Scientist: How does a small protein grip a helical surface where leucines and a valine lie among charged side chains? It must cover the greasy parts without stranding a charge away from water. That is the problem posed by this site on RuvC, a crossover junction endodeoxyribonuclease from Bacillales.

The target's sequence is MTETAKTTKSKPQLYAGLDLSLTSPGFAIISVDQNSEGHRIPSLVEVSVIKTDTSETQPLRYEVIEAHALLFFRKYTGLTAIIREVWPPSRNYAQNDKLHGAWSAVDRALSRLGLAVTENLTPSTVKKTVAGKGTAEKLEVAAAVSRILRLEDRKWAPGYDDSDACAVALAYLIRDGLIDVR

The starting 65-residue minibinder is MILFELFVKAREKGNFSPFVKSAFKLVKQYYNYLQENGDDGFDVDDDDARVFKVAFKLLERHLRR

Co-folded model of the target and the binder:
């Protein structure tokens, strides 16, 4: 008697995109799966858009970001890559501190989960890859994200932090030839 | 449990931010566990405790408004 094998579906590959700031960090999870024709198709799994309270101290805002990232990412096992959009440092030390504090808050949450950022992309690379030019406006990036993910009816957040986080993951997938749609 | 009751009271004063909503859902899971099983040998996961400490700070500010 042969054993009855469980029906096992291959799980889609999961990728995270991070568009981080102290005020409005954005997280996105994009799946990549093959359709019946063998095309590798990206789909939105989840997106997070939070704002931290600018009237609170920076350490409390970092704690909120860390705690939120912990709750968001602990749901996902086996992320294939975690991609962060990185800005070059500026002469404005206070702005750099806020940005790097937000990065550190998310890094601490990821580390507790056994995860880490695995790829960095510049804003110009994200825009060029997803929207076709390195100077693309936020609305142009959001429109490209909607087309690629087949979400033309979706209303993005007013600041586009959700679509920007999606764009980070999609830029990685497109650049590395991991999906068959654009 | 005291934290769950603080969430319920704070809800009456206004809407929660997305983070606070997520924390409330988690606290409610602990509350339900305690109602079904009692607190003999009960322990809070260290990561959940971190979330609760942050949420508590935000709830205190919310309730003082």
């Amino acid at each position: 008697m042969t054993e009855t094998a469980k029906t096992t579906k291959s799980k889609p590959q999961l990728y995270a995109g991070l568009d981080l700031s102290l005020t409005s960090p954005g997280f996105a999870i994009i799946s990549v799966d093959q359709n019946s024709e063998g095309h590798r198709i990206p789909s939105l799994v989840e997106v997070s858009v939070i704002k931290t309270d600018t009237s609170e101290t920076q350490p409390l805002r970092y704690e909120v970001i860390e705690a939120h990232a912990l709750l968001f990412f602990r749901k996902y096992t086996g992320l294939t890559a975690i991609i962060r959009e990185v800005w070059p440092p500026s002469r404005n030390y206070a702005q750099n501190d806020k940005l790097h504090g937000a990065w550190s808050a998310v890094d601490r949450a990821l580390s507790r989960l056994g995860l880490a950022v695995t790829e960095n992309l510049t804003p110009s690379t994200v825009k060029k890859t997803v929207a076709g030019k390195g100077t693309a406006e936020k609305l142009e990036v959001a429109a490209a994200v909607s087309r690629i993910l087949r979400l033309e009816d979706r209303k993005w957040a007013p600041g586009y932090d959700d679509s920007d986080a999606c764009a980070v993951a999609l830029a990685y997938l497109i650049r590395d030839g991991l999906i068959d749609v654009r | 449990m005291i934290l769950f009751e603080l969430f319920v009271k704070a809800r009456e004063k206004g809407n929660f931010s997305p983070f606070v909503k997520s924390a409330f859902k988690l606290v409610k899971q602990y509350y339900n566990y305690l109602q079904e099983n009692g607190d003999d040998g009960f322990d809070v996961d260290d990561d959940d405790a971190r979330v609760f400490k942050v949420a508590f700070k935000l709830l205190e500010r919310h309730l003082r408004r």

Colleague: Every structure and effect we discuss is predicted, with no binding measurements involved. Initially, the binder's third helix makes most of the contact, laying V51, V54 and L58 along the target's hydrophobic patch, with salt bridges around them. The second helix contributes F19. Each mutant is built on and compared with the best design so far, the template.

Scientist: Is the A23W+D47E mutant a stronger binder than the start?

Colleague: No, it is predicted to be weaker. Binder A23 has no stable contact, while D47 touches target L70 and pairs with target R112. The mutant cannot be placed reliably, so neither replacement can be singled out.

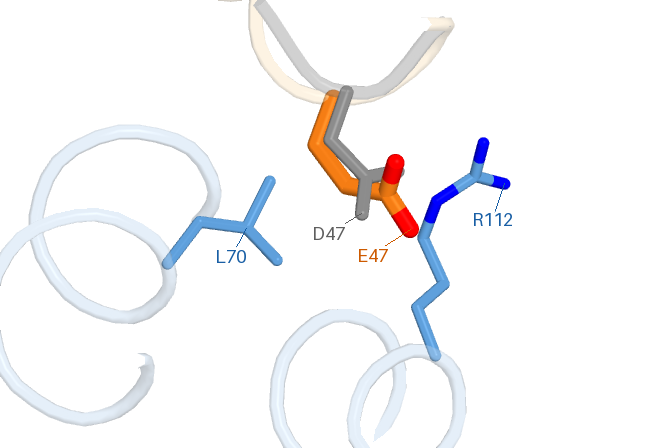
Binder D47E beside target L70 and R112, with the old side chain gray, the new one orange and target residues blue. Only one of the repeated predictions is pictured each time, with dashes for its possible hydrogen bonds; some don't hold up in repeat predictions, and the text doesn't count them.

Scientist: Does F19M+N37E make the binder stickier?

Colleague: Yes, stickier by prediction, and it becomes the template. Binder F19 lay against target V64, A67 and H68; in a shifted pose, M19 sits among target T52, E56, L60 and R61. Binder P18 now meets target D53, while binder S22 and K25 hydrogen-bond to the target's K51 backbone and S48, respectively. Flexible methionine may permit this seating, though its effect isn't separated from that of E37, which has no steady contact.

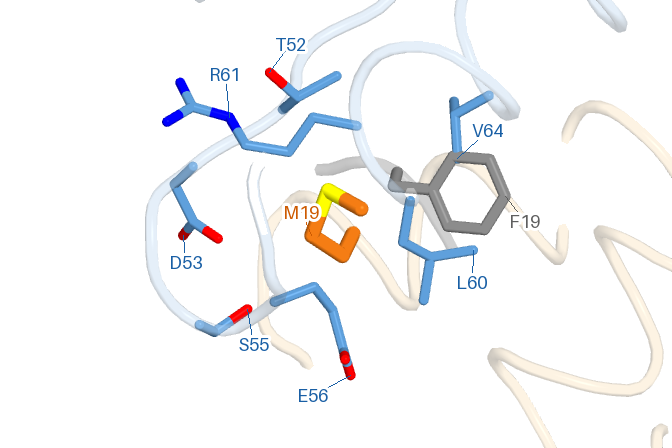
Binder F19M near target T52, E56, L60 and R61, with the old binder laid onto the new pose.

Scientist: After S17H, how well does it bind?

Colleague: Probably less well, the prediction says. The binder's loop serine hydrogen-bonds to target S55. Histidine instead reaches target I50 and the K51 backbone, and binder M19 moves from target T52 and E56 toward A67 and H68. The larger ring seems to pull the binder out of its seat.

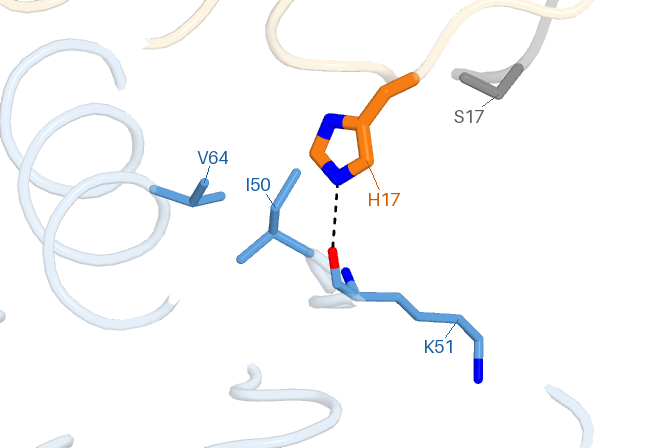
Binder S17H near target I50, K51 and V64, with the old binder laid onto the new pose.

Scientist: Would you rate P18H+K25I positive, negative or null for affinity?

Colleague: Strongly negative, as modelled, with no dependable pose. In the second helix, binder P18 rests on target K51 and D53, and binder K25 bonds to target S48 and the V49 backbone. Isoleucine's side chain cannot make those hydrogen bonds, although the histidine may also cost something.

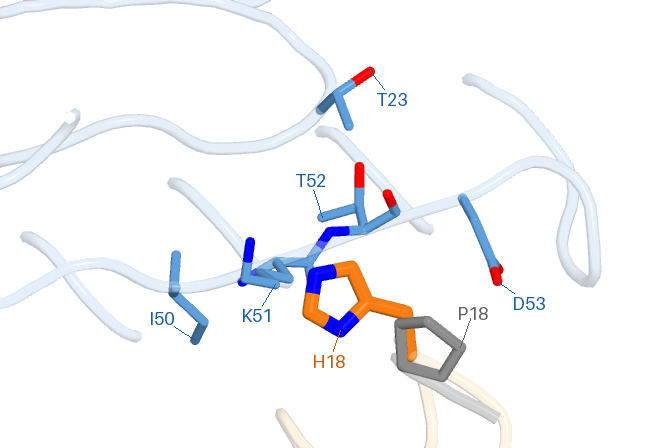
Binder P18H near target K51, T52 and D53, with the mutant laid onto the earlier pose.

Scientist: Is M19R a stronger binder than the template?

Colleague: No, it is predicted to be far weaker, and its position is uncertain. Methionine fits between target T52, E56, L60 and R61. Arginine would presumably put a water-loving charge against that leucine and near another arginine.

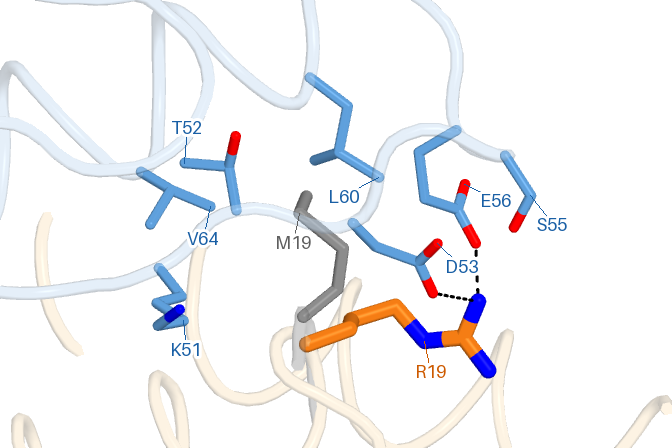
Binder M19R among target T52, D53, E56, L60 and V64.

Scientist: Does K25M+Y33F+V54A make it stickier?

Colleague: No, much less sticky in the prediction, with no trustworthy pose. The binder gives up K25's hydrogen-bonding amine, the hydroxyl of Y33 beside target R74, and some of V54's bulk against target E63 and V64. Any of these could matter.

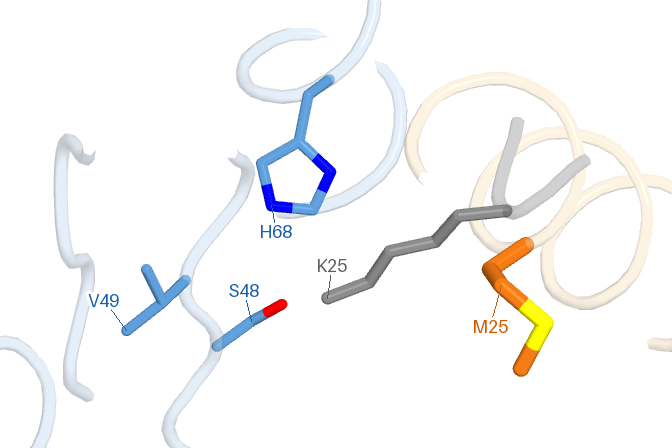
Binder K25M near target S48, V49 and H68, with the mutant laid onto the earlier pose.

Scientist: How well does it bind after Y33I?

Colleague: Better, we would expect, and I33 enters the template. The second-helix tyrosine leaned only on target R74; isoleucine touches both R74 and L71. A compact, branched hydrocarbon may suit this edge of the patch better than a ring.

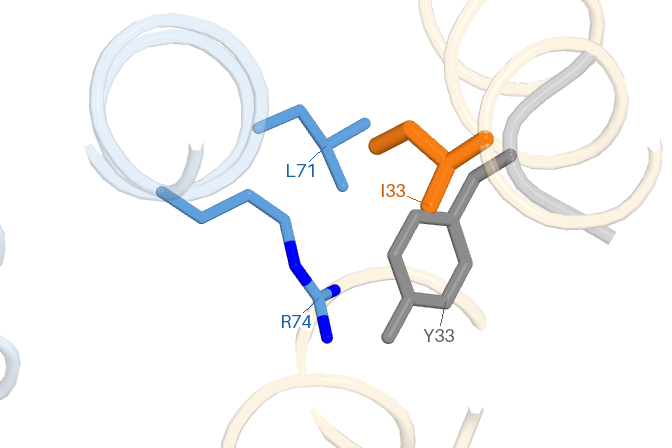
Binder Y33I beside target L71 and R74.

Scientist: How do you rate P18N+L26I+K57R for affinity?

Colleague: Most likely negative, as computed. Binder N18 adds hydrogen bonds to target D53, but binder I26 only grazes target A67 and H68, where leucine packed. Binder position 57 trades packing on target L60 for a salt bridge with target E63. Looser packing may outweigh the new polar bonds.

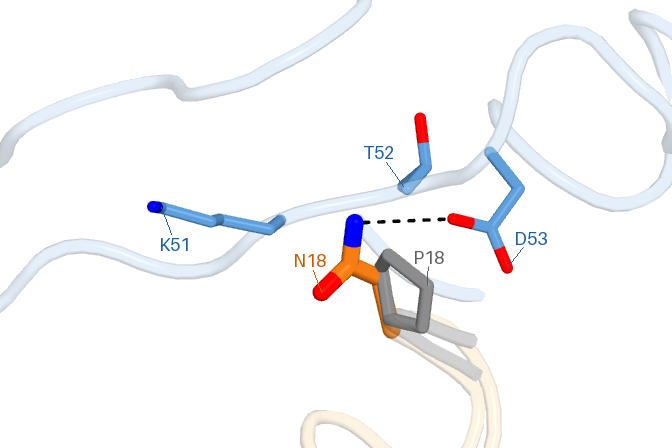
Binder P18N beside target K51, T52 and D53.

Scientist: Is the L26Y mutant stronger than the template?

Colleague: No, far weaker by prediction. Leucine sits on target A67 and H68, whereas tyrosine moves to target L71. Binder S22 and K25 also lose their hydrogen bonds to the target, suggesting that the ring is too bulky for the second helix to lie close.

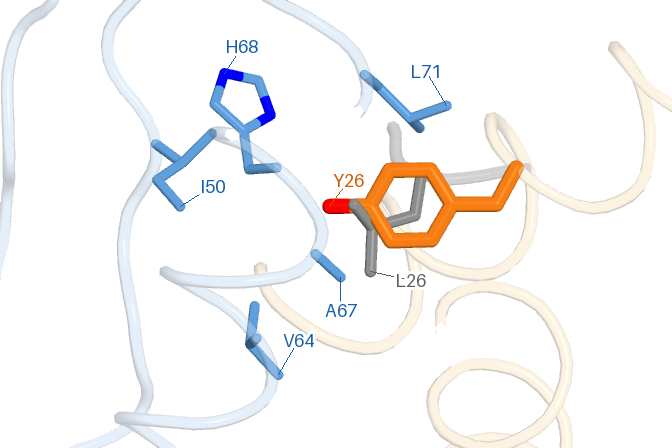
Binder L26Y near target A67, H68 and L71.

Scientist: Does F42I+V51I make it stickier?

Colleague: No, it is modelled as much less sticky. Binder loop position 42 has no steady contact either way, and position 51 still touches target A67 and L71. However, binder I33 loses target L71 and R74. Extra bulk or an altered loop might displace it, but the contacts don't say which.

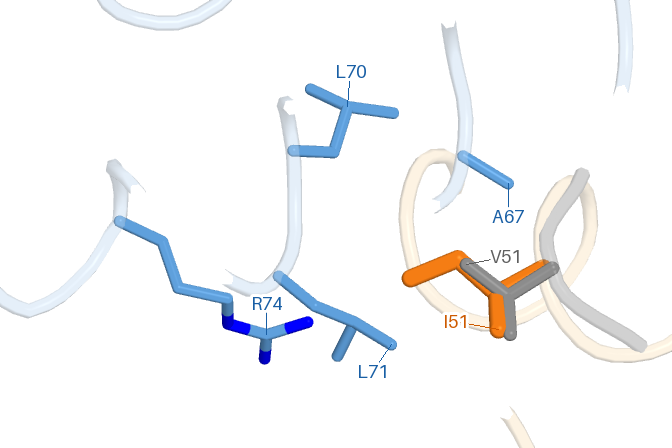
Binder V51I among target A67, L70, L71 and R74.

Scientist: After P18N+L26I+D48L, how well does it bind?

Colleague: Probably better, by prediction, and all three carry forward. Binder N18 and the M19 backbone hydrogen-bond to target D53, and binder I26 rests on target H68. In the third helix, L48 packs against target R74, replacing aspartate's salt bridge. The earlier mutant with N18 and I26 lost ground, so the difference lies in adding L48, keeping K57, or both.

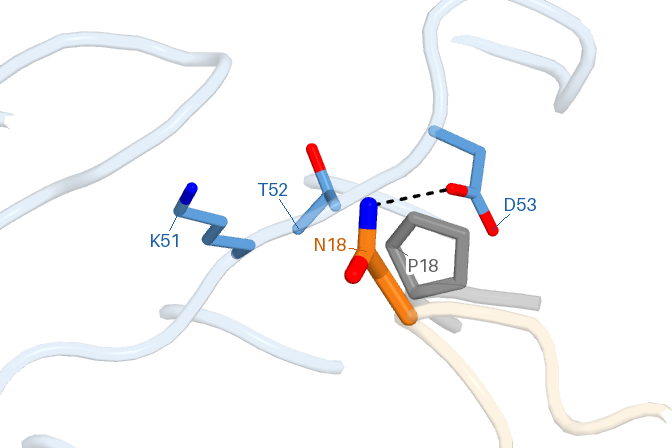
Binder P18N with target K51, T52 and D53.

Scientist: Is M19I+L48Y+R50K positive, negative or null?

Colleague: Strongly negative for predicted affinity, with no reliable placement. Binder M19 nestles between the target's loop and helix, L48 lies on target R74, and binder R50 is close to the similarly charged target R112. Branched isoleucine may fit methionine's niche poorly, but the other replacements cloud that inference.

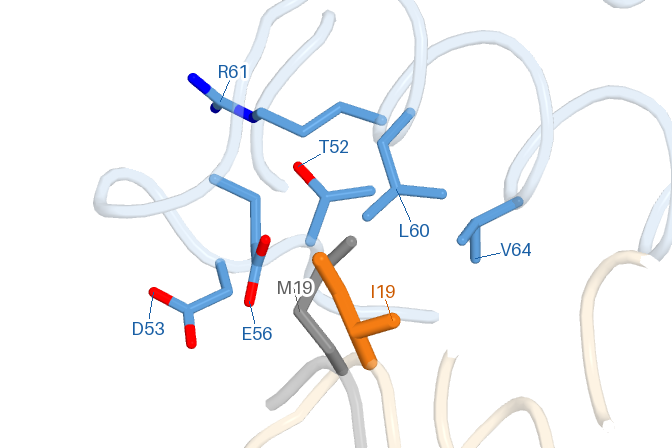
Binder M19I among target T52, D53, E56, L60, R61 and V64.

Scientist: Is K25H+Q29S+D45N a stronger binder?

Colleague: No, it is expected to be weaker. Binder H25 still touches target H68 but lacks lysine's bonds to target S48 and V49. Binder S29 stays on target L71, while the loop's N45 forfeits a salt bridge to target R74. Binder E37 picks up that arginine, apparently without making up the losses.

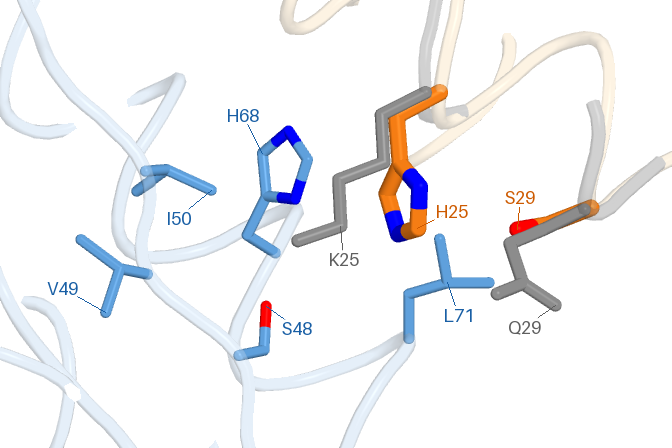
Binder K25H+Q29S near target S48, V49, H68 and L71.

Scientist: Does K25E+K57R+L58I make it stickier?

Colleague: No, less sticky as computed. Binder E25 keeps none of lysine's contacts, plausibly because a carboxylate cannot donate hydrogen bonds. Binder R57 pairs with target E63 but leaves target L60, and binder I58 merely brushes target V64.

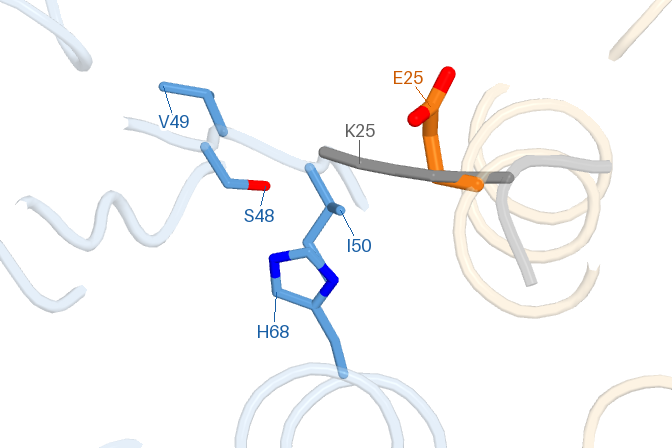
Binder K25E near target S48, V49, I50 and H68.

Scientist: How well does it bind after S22A+R50E+K57E?

Colleague: Probably far less well; the prediction settles on no clear pose. Binder S22 had contacted target H68. Binder E50 might relieve repulsion from target R112, but E57 would face target E63 with a like charge where lysine made a salt bridge. Their separate effects are unknown.

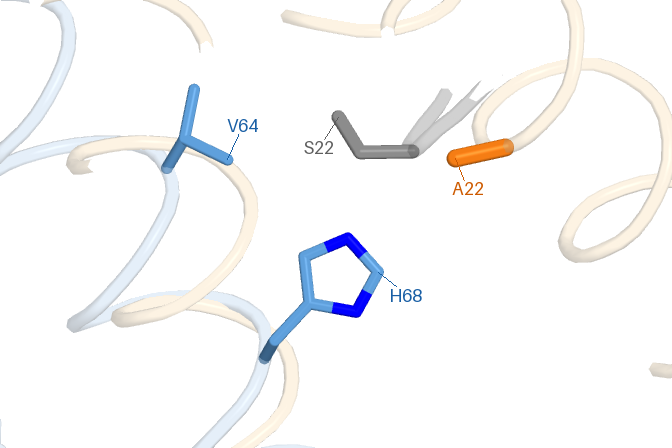
Binder S22A near target V64 and H68, with the mutant laid onto the earlier pose.

Scientist: What is your rating for F7Y+K28E+Q29E?

Colleague: Most likely positive for predicted affinity, making this the template. Binder positions 7 and 28 have no lasting target contact before or after. Binder E29 retains glutamine's packing on target L71 and adds a salt bridge to target K75, a plausible but unisolated cause.

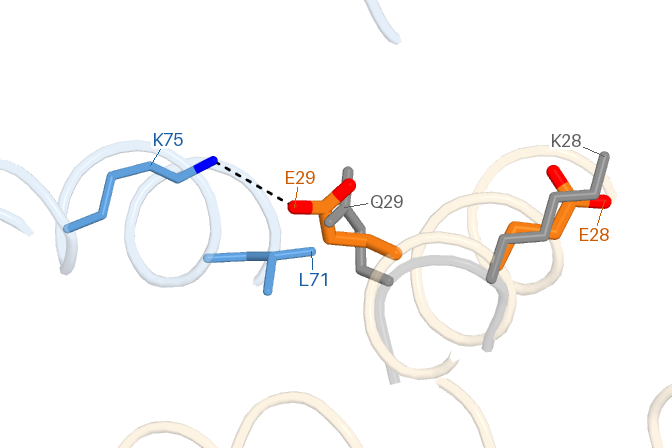
Binder Q29E+K28E with target L71 and K75.

Scientist: Is F16P+L58I stronger than that template?

Colleague: Yes, it is predicted to be stronger, and both are kept. Binder loop position 16 still makes no steady contact, and I58 only skims target L60 and V64, where leucine packed. Binder S17 takes over from N18 in bonding to target D53, S22 regains the target's K51 backbone, and I33 regains target L71. Proline may stiffen the loop usefully, though direct contacts don't explain the gain.

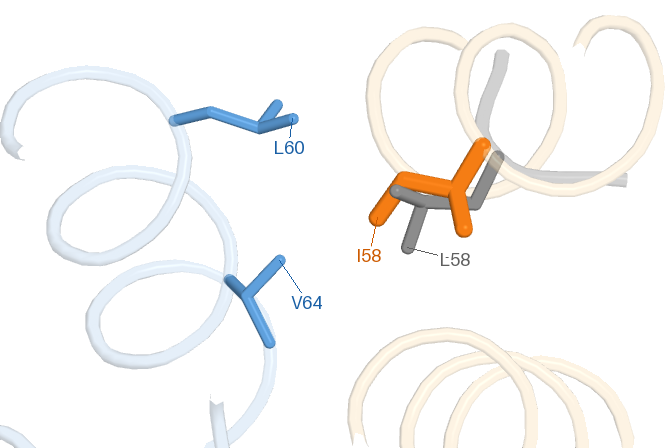
Binder L58I beside target L60 and V64.

Scientist: Which design comes out best overall?

Colleague: That one, with a confidently modelled interface and far better predicted binding than the start. Its sequence is MILFELYVKAREKGNPSNMVKSAFKIVEEYYNILQEEGDDGFDVDDDLARVFKVAFKILERHLRR

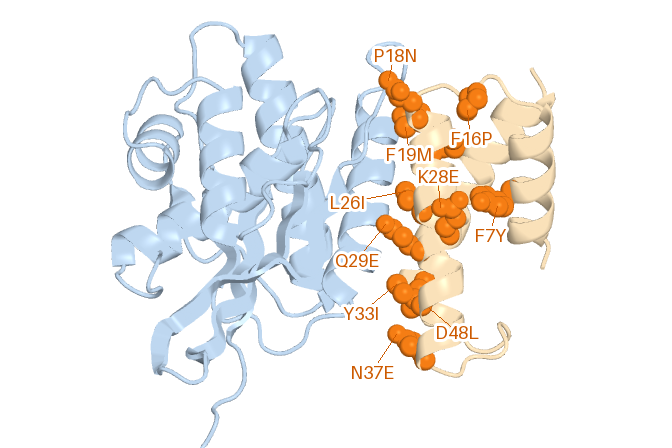
The final complex, with the target pale blue, the binder pale orange and side chains that differ from the start as orange spheres.

Scientist: So what does this target want from a binder?

Colleague: The predictions favor two helices sharing the work. On the binder's second helix, they favor flexible, uncharged M19 between the target's loop and helix, and K25 donating hydrogen bonds to the target's strand. Small polar S17 and S22 bond to the target's loop, while aliphatic residues at binder positions 26 and 33 cover target H68 and L71.

On the third helix, the favored design keeps V51 and V54 on the hydrophobic patch, and K57 both touching target L60 and pairing with target E63. Around the rim, binder E37 and D45 pair with target R74, binder L48 lies against it, binder D47 meets target R112, and binder R61 meets target E56.

The clearest things to avoid in the binder are histidine at 17, arginine at 19 and tyrosine at 26, each unfavorable alone. Every mutant replacing K25 or K57 is also predicted to bind less well, though always alongside other replacements.